# Substitutions in a minibinder against bacterial dihydrofolate reductase

The binder covered a patch of bacterial dihydrofolate reductase made of two short helical stretches and their neighbouring loops, where hydrophobic side chains lay among several lysines. Every structure and binding effect described here was computed, with nothing measured.

Target sequence: MEVFIIAAISANGMIGQGAEESSLTWTSKEDLKFFIDKTKEAGAMIMGNSTFKTIGKPLPGRLMVVMTRDPKEKMGVEGELIYTSDSPHEILADLKMKGFDKVAIAGGTQIYSLFLDAGLVTDLYLTVEPVLFGGGTPLLREMDRIDLELIETKPVGTQAVLLHYQVK

Starting binder, a 79-residue design with three helices: MEKFGLTEEELKEAREISRARKDDENLSEESRENAKMYVEIFDALLNGEELSEEQRKFIGENRNGMLIFIYAFVIEPKQ

Computed backbone of the complex, before any changes:
């Protein structure tokens, strides 16, 4: 099973600037298309509830698994939307049983960190956007060093670079 | 709107979708509350108003979800 993180980051590794954010987008439309296409190809994606509630409904063509502490207070949609408090291992075992062989980890920081810390992530797809944040929300919380192998680099539009890493 | 990367028509459509979401009883209360913020933010942008500190904080904390929402439900369906 391929379990991949997909994220846009600033040139200094941030996924956002927090309260200092003055723009809806520093992520290119080309990268958003890549995100949508990659998650459709996987067919299954995992995210935190804080990210899902800003999307607000299931994305077409994907089973969305939303991690929350209070899943019993939330209404899922059969085949499209699951709320869960299961562990990363339990979630991936269920998706494997459902026939998924690729799973996207769509964040945020806590979800990326949770799956990486569990040793369950196989790949990272990181788009580096042409922006620096002097502070903000890092890709990961504090955790042990994880070594990566670079598989591919390619341009995204004219101003960004996609990095494909495998976790060693 | 160069600094937001959206046309006026894209902003208007995003606002209308968000207006529908804030009243959608099939969505969670949290999702409906977030949709109310979307309406306020898109309305401010369409009126040429500066965003409040609360609106800027919301964008900073929810940016990826907002961008996915706009692309998946406003931009991509028109392609």
């Amino acid at each position: 099973m391929e379990v991949f993180i997909i994220a846009a980051i600033s040139a200094n590794g941030m996924i956002g600037q927090g309260a200092e954010e003055s723009s809806l987008t520093w992520t290119s439309k080309e990268d958003l298309k890549f995100f949508i296409d990659k998650t459709k190809e996987a067919g299954a994606m995992i995210m935190g509830n804080s990210t899902f509630k800003t999307i607000g409904k299931p994305l077409p063509g994907r089973l969305m698994v939303v991690m929350t502490r209070d899943p019993k207070e939330k209404m899922g949609v059969e085949g499209e939307l699951i709320y869960t408090s299961d562990s990363p291992h339990e979630i991936l075992a269920d998706l494997k049983m459902k026939g998924f062989d690729k799973v996207a980890i769509a964040g945020g920081t806590q979800i990326y960190s949770l799956f990486l810390d569990a040793g369950l992530v196989t790949d990272l797809y990181l788009t580096v956007e042409p922006v620096l944040f002097g502070g903000g929300t890092p890709l990961l919380r504090e955790m042990d060093r994880i070594d990566l192998e670079l598989i591919e680099t390619k341009p995204v539009g004219t101003q960004a670079v996609l990095l494909h890493y495998q976790v060693k | 709107m160069e600094k937001f990367g959206l046309t006026e028509e894209e902003l208007k459509e995003a606002r209308e979708i968000s207006r529908a979401r804030k009243d959608d009883e099939n969505l969670s209360e949290e999702s409906r509350e977030n949709a109310k913020m979307y309406v306020e933010i898109f309305d401010a942008l369409l009126n040429g108003e500066e965003l409040s500190e609360e609106q800027r904080k919301f964008i900073g904390e929810n940016r990826n979800g907002m961008l996915i929402f706009i692309y998946a439900f406003v931009i991509e369906p028109k392609q």

Each candidate was built on the best design so far, called the parent, and compared with it.

## Helix 2 and the N-terminal edge

The E30Y candidate was expected to bind more weakly than the parent. In the binder's helix 2, E30 had hydrogen-bonded to target N49, rested against K53 and formed a salt bridge with K74. The variant could not be placed reliably on the target, plausibly because a neutral, bulky tyrosine suited this lysine-rich spot poorly.

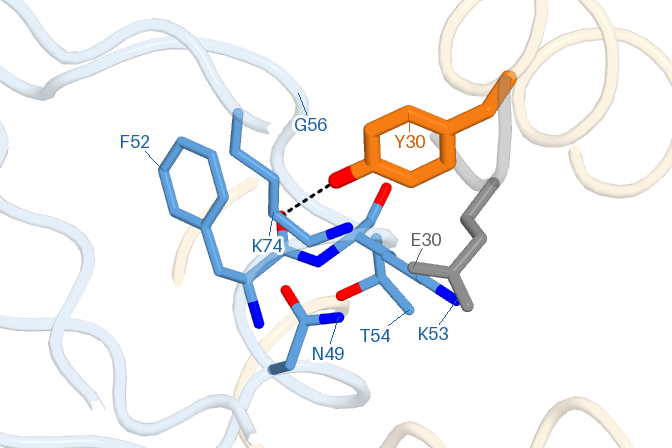
E30Y near target N49, K53 and K74, with the old side chain gray, the new one orange and target residues blue. The close-ups each come from a single predicted structure, whose polar contacts are dashed; only those that persist from model to model count as bonds in the text.

With F4I and N62R introduced, predicted affinity fell sharply. F4, in the binder's N-terminal loop, had leaned on target L24, while N62 in helix 3 had met target T54. The binding mode became uncertain, and either the lost aromatic ring or the long, charged arginine could have been responsible.

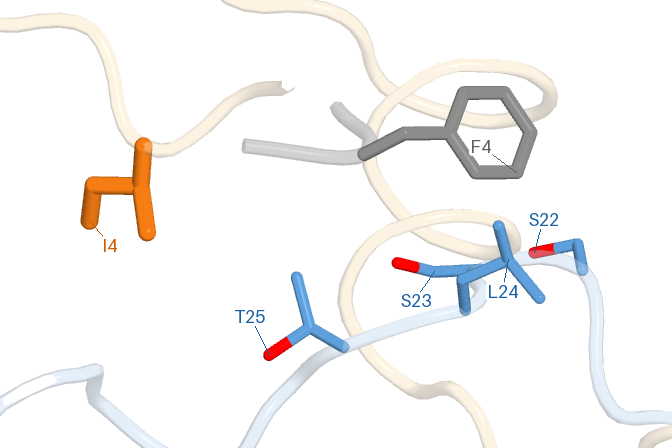
F4I, laid onto the parent's pose, beside target S22, S23, L24 and T25.

In the L6G/F69I candidate, the modelled interaction was greatly weakened. Binder loop residue L6 had no consistent target contact, and F69 in helix 3 only grazed target T54 and I55. Such slight contacts did not explain the result, which came without a dependable pose; the binder's own fold may have suffered.

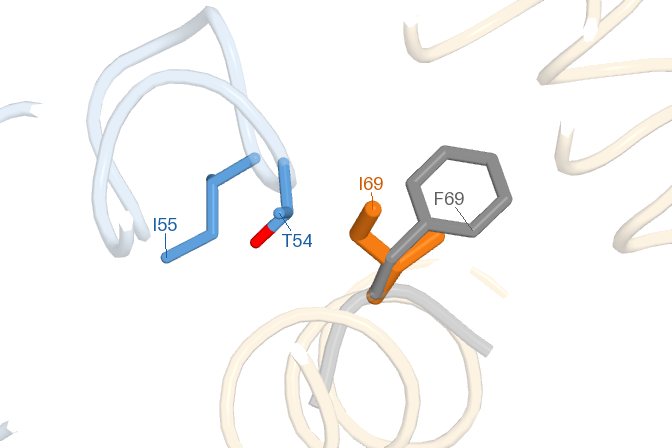
F69I beside target T54 and I55.

Making E10Q and E30S was predicted to worsen recognition of the target. This removed the charges behind the salt bridges from binder E10, in helix 1, to target K29 and from binder E30 to target K74. No trustworthy complex emerged. Lost charge pairing was a reasonable explanation, though the two effects could not be separated.

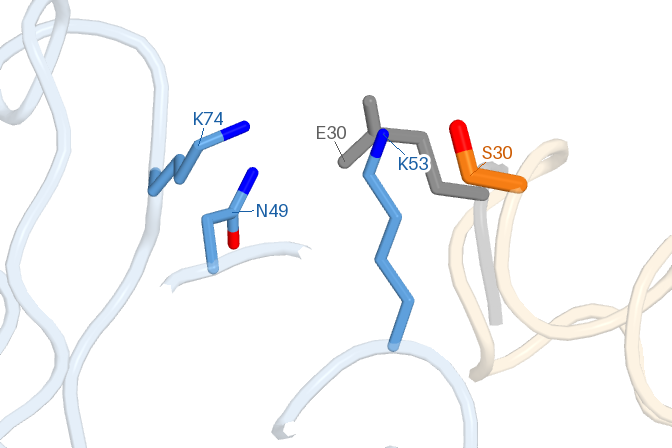
E30S near target N49, K53 and K74.

The F4M/E10Y candidate was computed to lose much of its affinity. A flexible methionine replaced the binder's ring against target L24, and tyrosine could not reproduce the salt bridge to target K29. The pose was again uncertain. Both positions had now featured in two losses, but neither had been changed alone.

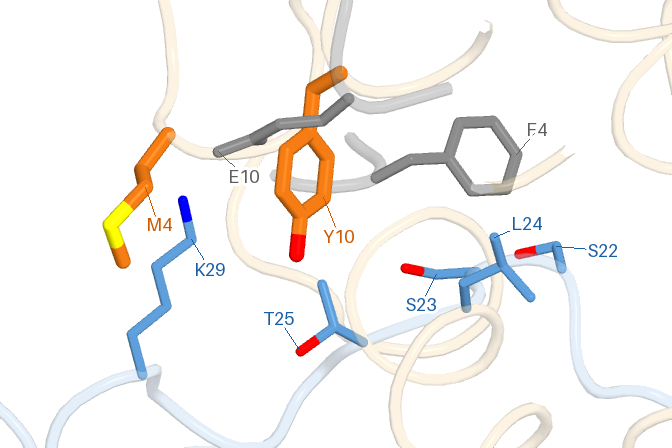
F4M and E10Y, laid onto the parent's pose, near target L24 and K29.

With E30D and F69I in place, predicted binding was weaker than the parent's. Aspartate kept the binder's negative charge but may have been too short to reach target N49 and K74. With no reliable geometry to inspect, and the ring beside target T54 and I55 also gone, that remained a guess.

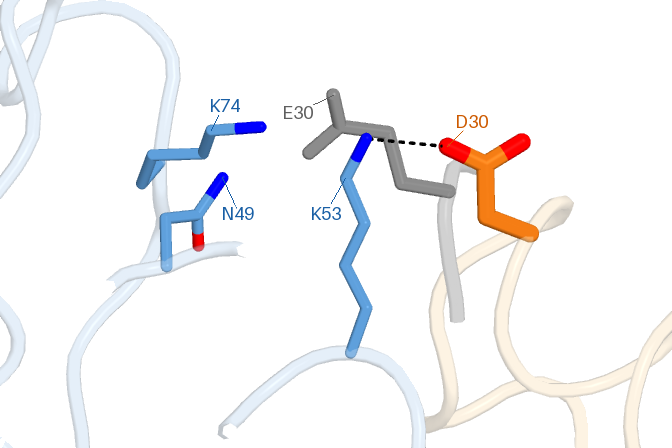
E30D near target N49, K53 and K74.

The S31D candidate was expected to bind about as tightly as the parent. In helix 2, S31 had only brushed target K53 and G56, and aspartate found no lasting partner. Binder E30 gained a salt bridge to target K53 and binder R21 a hydrogen bond to the target G56 backbone, while binder N34 stopped leaning on K53. The starting design remained the parent.

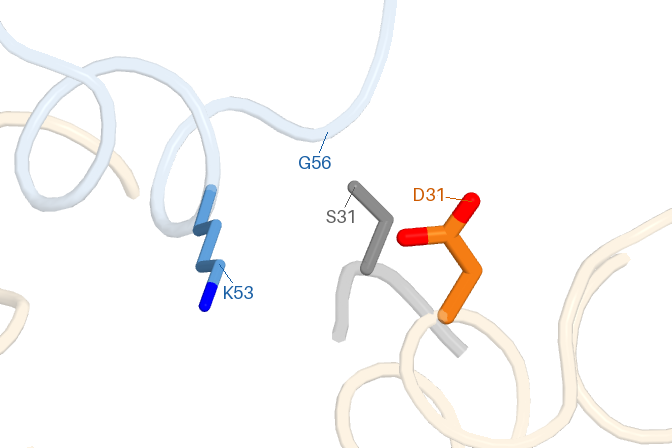
S31D beside target K53 and G56.

## The far end of helix 3

With F73A and E76K introduced, computed affinity dropped steeply. Binder F73 had lain against target K57 and L59, and binder E76 had paired with target K40. The variant had no convincing placement. Alanine removed hydrophobic surface and lysine put like charges together, so either could have done the damage.

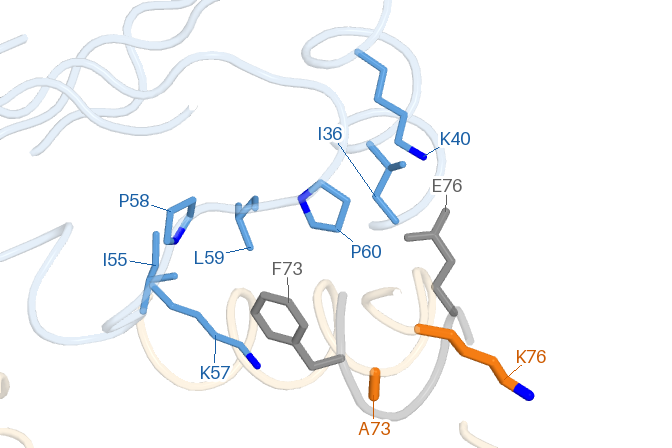
F73A and E76K near target K40, K57 and L59.

In the I68F candidate, the predicted interaction was preserved. Binder I68 had nestled among target F35, I55 and L59; phenylalanine kept those contacts and also reached M45, T51 and A106. This hydrophobic pocket apparently had room for a ring, but the extra contacts brought no clear benefit, and the substitution was not kept.

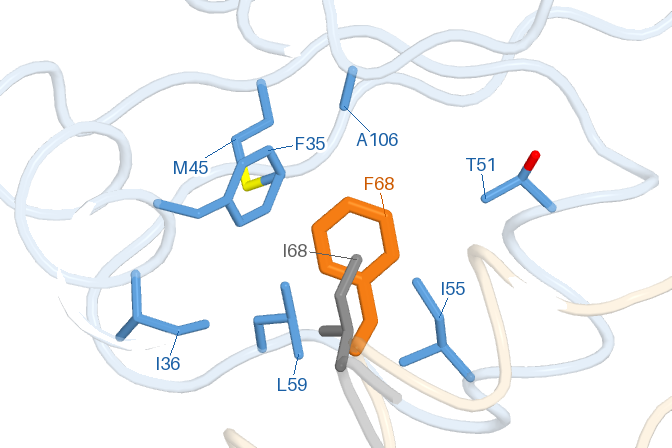
I68F among target F35, M45, T51, I55, L59 and A106.

## Around the target's K57 loop and L24

Making L27I was predicted to improve recognition greatly. This residue, in the loop before the binder's helix 2, lay against target K57 both before and after, so the contacts did not explain the gain. Isoleucine branches closer to the backbone and may have steadied the loop. This candidate became the parent.

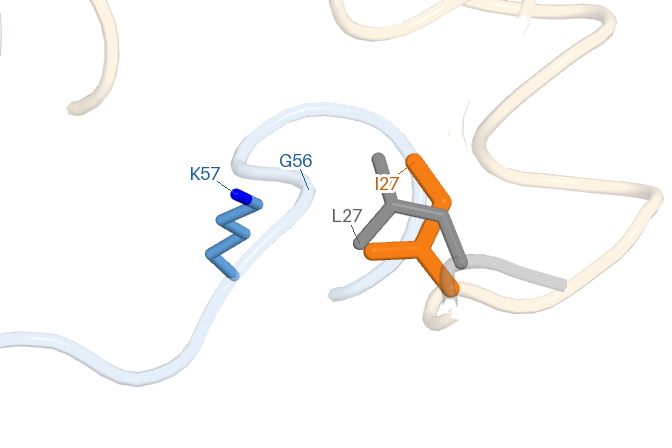
L27I beside target G56 and K57.

The R63E/G65V candidate was computed to suffer a large loss of affinity. In the new parent's helix 3, R63 touched target L24 and hydrogen-bonded to T27, while G65 sat just within reach of target T54 and I55. The complex became poorly defined. Charge reversal could have disrupted the first site, or valine could have crowded the second.

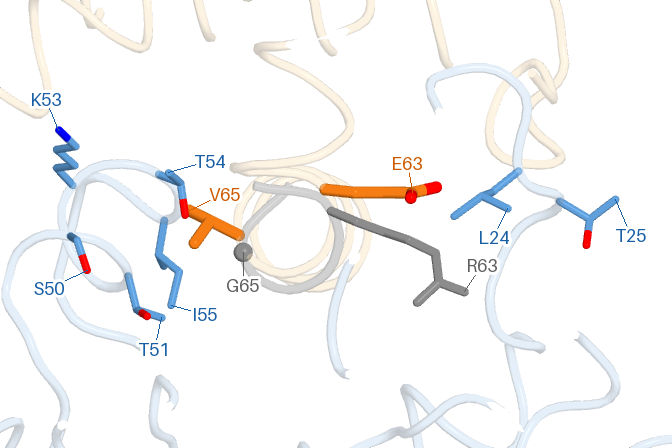
R63E and G65V, laid onto the parent's pose, near target L24, T54 and I55.

With R21F in place, predicted binding was stronger than the parent's. In binder helix 1, arginine had hydrogen-bonded to the target I55 backbone and touched K57. Phenylalanine instead lay across G56 and K57, perhaps suiting them by offering a flat face without a positive charge. Binder F69 and F73 gained contact with target I55, while binder N34 and Y38 lost packing against target K53 and T54, respectively. R21F was carried forward.

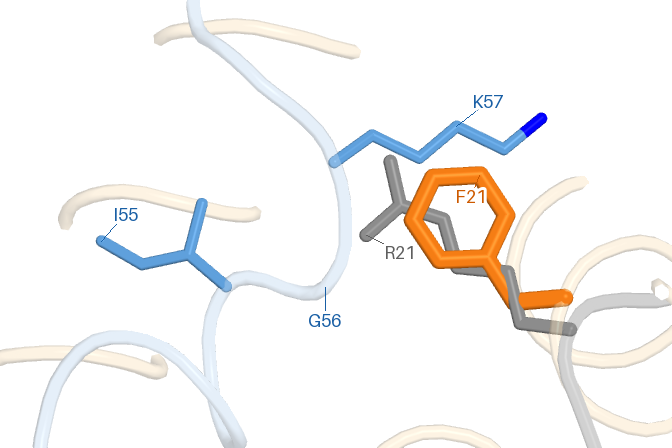
R21F beside target I55, G56 and K57.

The L6M candidate was expected to bind just as tightly as the parent. Neither side chain at this binder loop position engaged the target consistently, which fitted the neutral result. Binder Y38 regained its packing against target T54, but the parent stayed as it was.

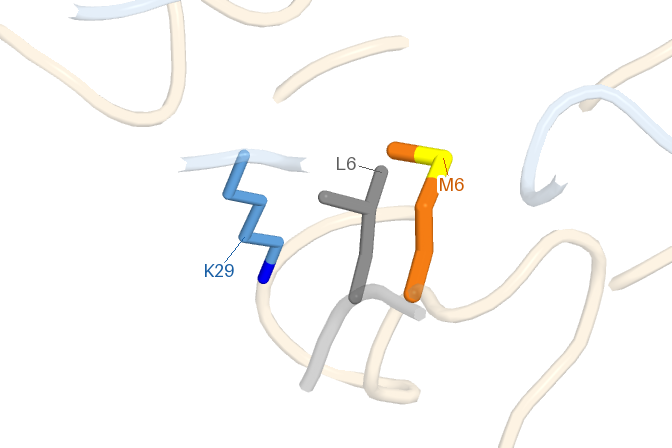
L6M with target K29.

## The middle of helix 3

With N64L introduced, predicted affinity held steady. Binder N64 traded a hydrogen bond to the target I15 backbone for a leucine contact with T51. Binder F4, Y38 and R56 picked up target S23, T54 and S22, respectively, while binder F21 lost target G56. The gains and losses seemed to balance, and the leucine was not adopted.

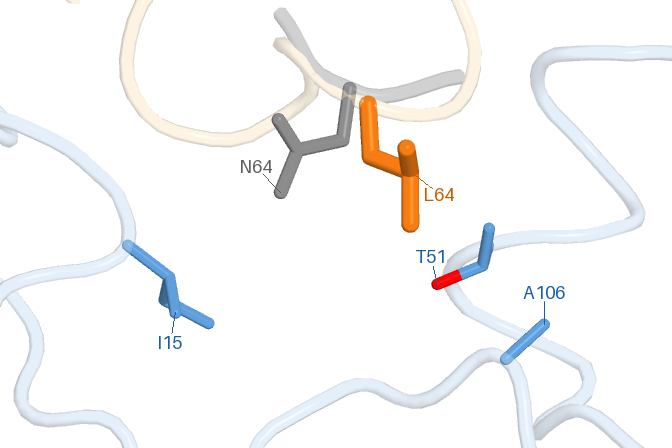
N64L among target I15, T51 and A106.

In the K57Q/I70E candidate, the modelled interaction was much weakened. The binder's own K57 had rested on target A19, and its I70 had only skimmed target L24. No reliable arrangement was found. Putting a charge in hydrophobic surroundings at position 70 might have been costly, though the lysine's removal could also have mattered.

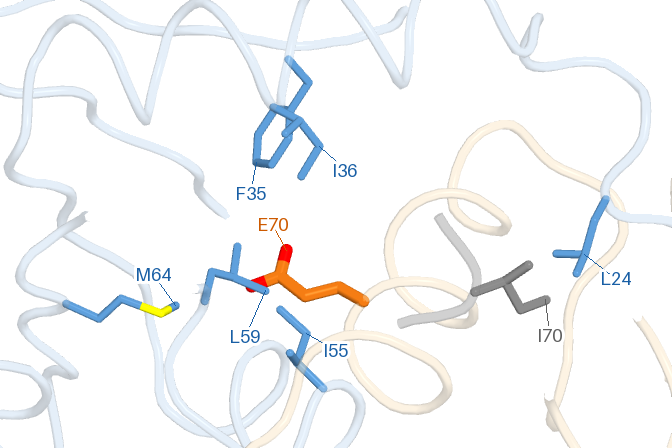
I70E, laid onto the parent's pose, with target L24, F35, I36, I55 and L59.

## Helix 2 and the target's S22 loop

Making E2K and E30R was predicted to impair recognition severely. Binder E2, near the N-terminus, lost its faint touch on target T25. Arginine at binder position 30 still lay against target K53 but lost the links to N49 and K74, consistent with a positive charge being unwelcome among lysines. Binder N34 gained a hydrogen bond to the target K53 backbone, and binder N64 lost its bond to target I15. The share due to each substitution was unknown.

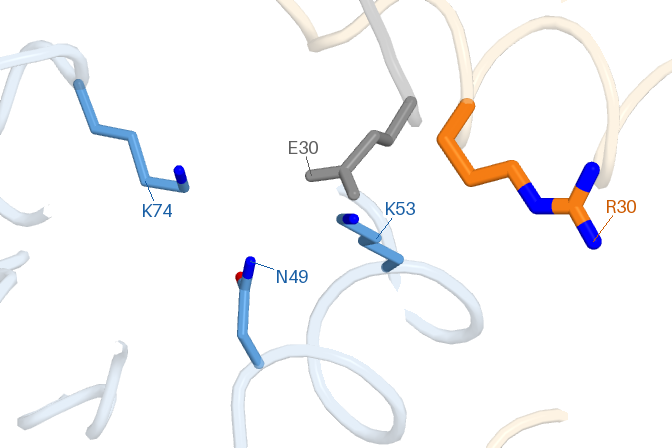
E30R near target N49, K53 and K74.

The N34A/I59V candidate was computed to gain affinity. In binder helix 2, alanine kept the asparagine's contact with target T54; in helix 3, valine kept target L24 and added S22. Binder Y38 and R56 also settled against target T54 and S22, respectively. Smaller side chains may have allowed a closer fit, although neither could be credited alone. Both entered the parent.

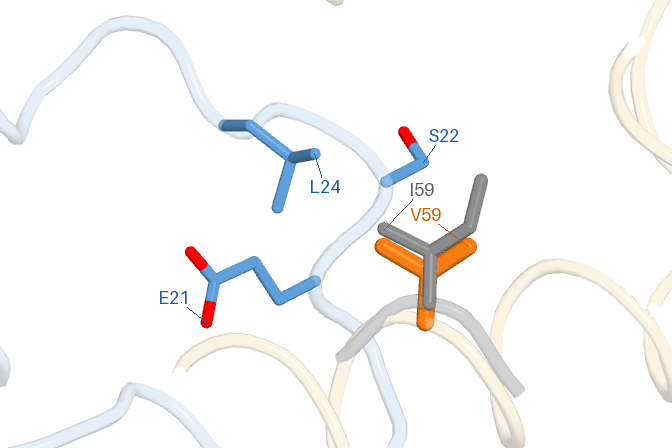
I59V beside target E21, S22 and L24.

With S31F and R56G in place, predicted binding was far weaker than the parent's. Binder S31 had been hydrogen-bonding to the target K53 backbone, whereas phenylalanine pressed against T54, I55 and G56. Glycine in helix 3 gave up the contact with target S22, only grazing G18, A19 and E21. Also lost were the binder-to-target links from F21 to G56, D24 to K57 and E30 to N49. The ring may have displaced its neighbours, or glycine may have loosened the helix.

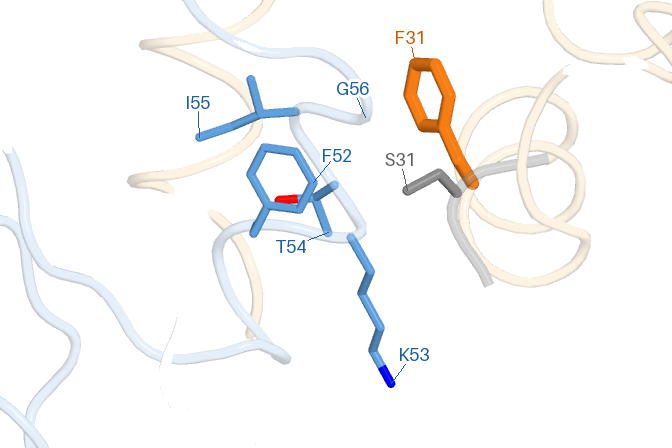
S31F beside target K53, T54, I55 and G56.

## What this surface asked of a binder

The best design carried R21F, L27I, N34A and I59V. It was predicted to bind far better than the start, with a confidently modelled interface.

Final sequence: MEKFGLTEEELKEAREISRAFKDDENISEESREAAKMYVEIFDALLNGEELSEEQRKFVGENRNGMLIFIYAFVIEPKQ

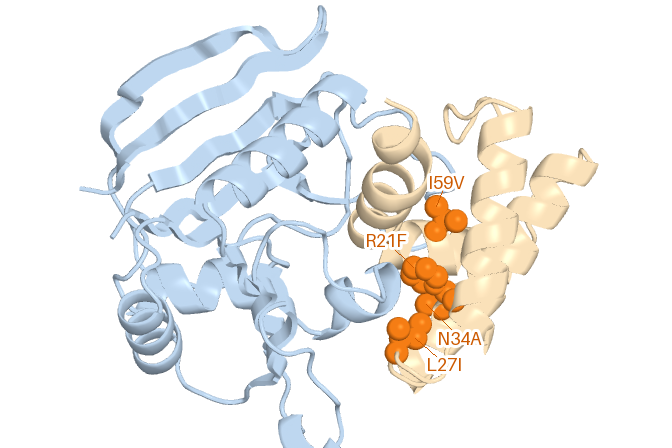
The final complex, with the target pale blue, the binder pale orange and side chains that differ from the start as orange spheres.

The predictions favored a hydrophobic centre on binder helix 3. V59, M66 and L67 joined F4 around target L24, Y71 covered target L32, K33 and I36, and F69 and F73 met target I55. Position 68 accepted isoleucine or phenylalanine against target F35, I55 and L59.

The clearest individual gains came beside target K57, where the models preferred isoleucine at binder position 27 and phenylalanine at 21. Alanine at 34 and valine at 59 were favored as a pair.

Around the rim, the predictions favored acids facing target lysines: binder D24 with K57, E30 with K74 and E76 with K40. Every candidate that replaced E30 fared worse, although only tyrosine was tested alone. Binder R63 supplied the opposite charge for target E21.

On the evidence of paired substitutions, the predictions also argued against reversing the charges at binder positions 30, 63 and 76, removing the rings at 4, 69 and 73, neutralizing E10, or adding bulk at 31 and 65. Extra contacts alone did not guarantee better predicted binding.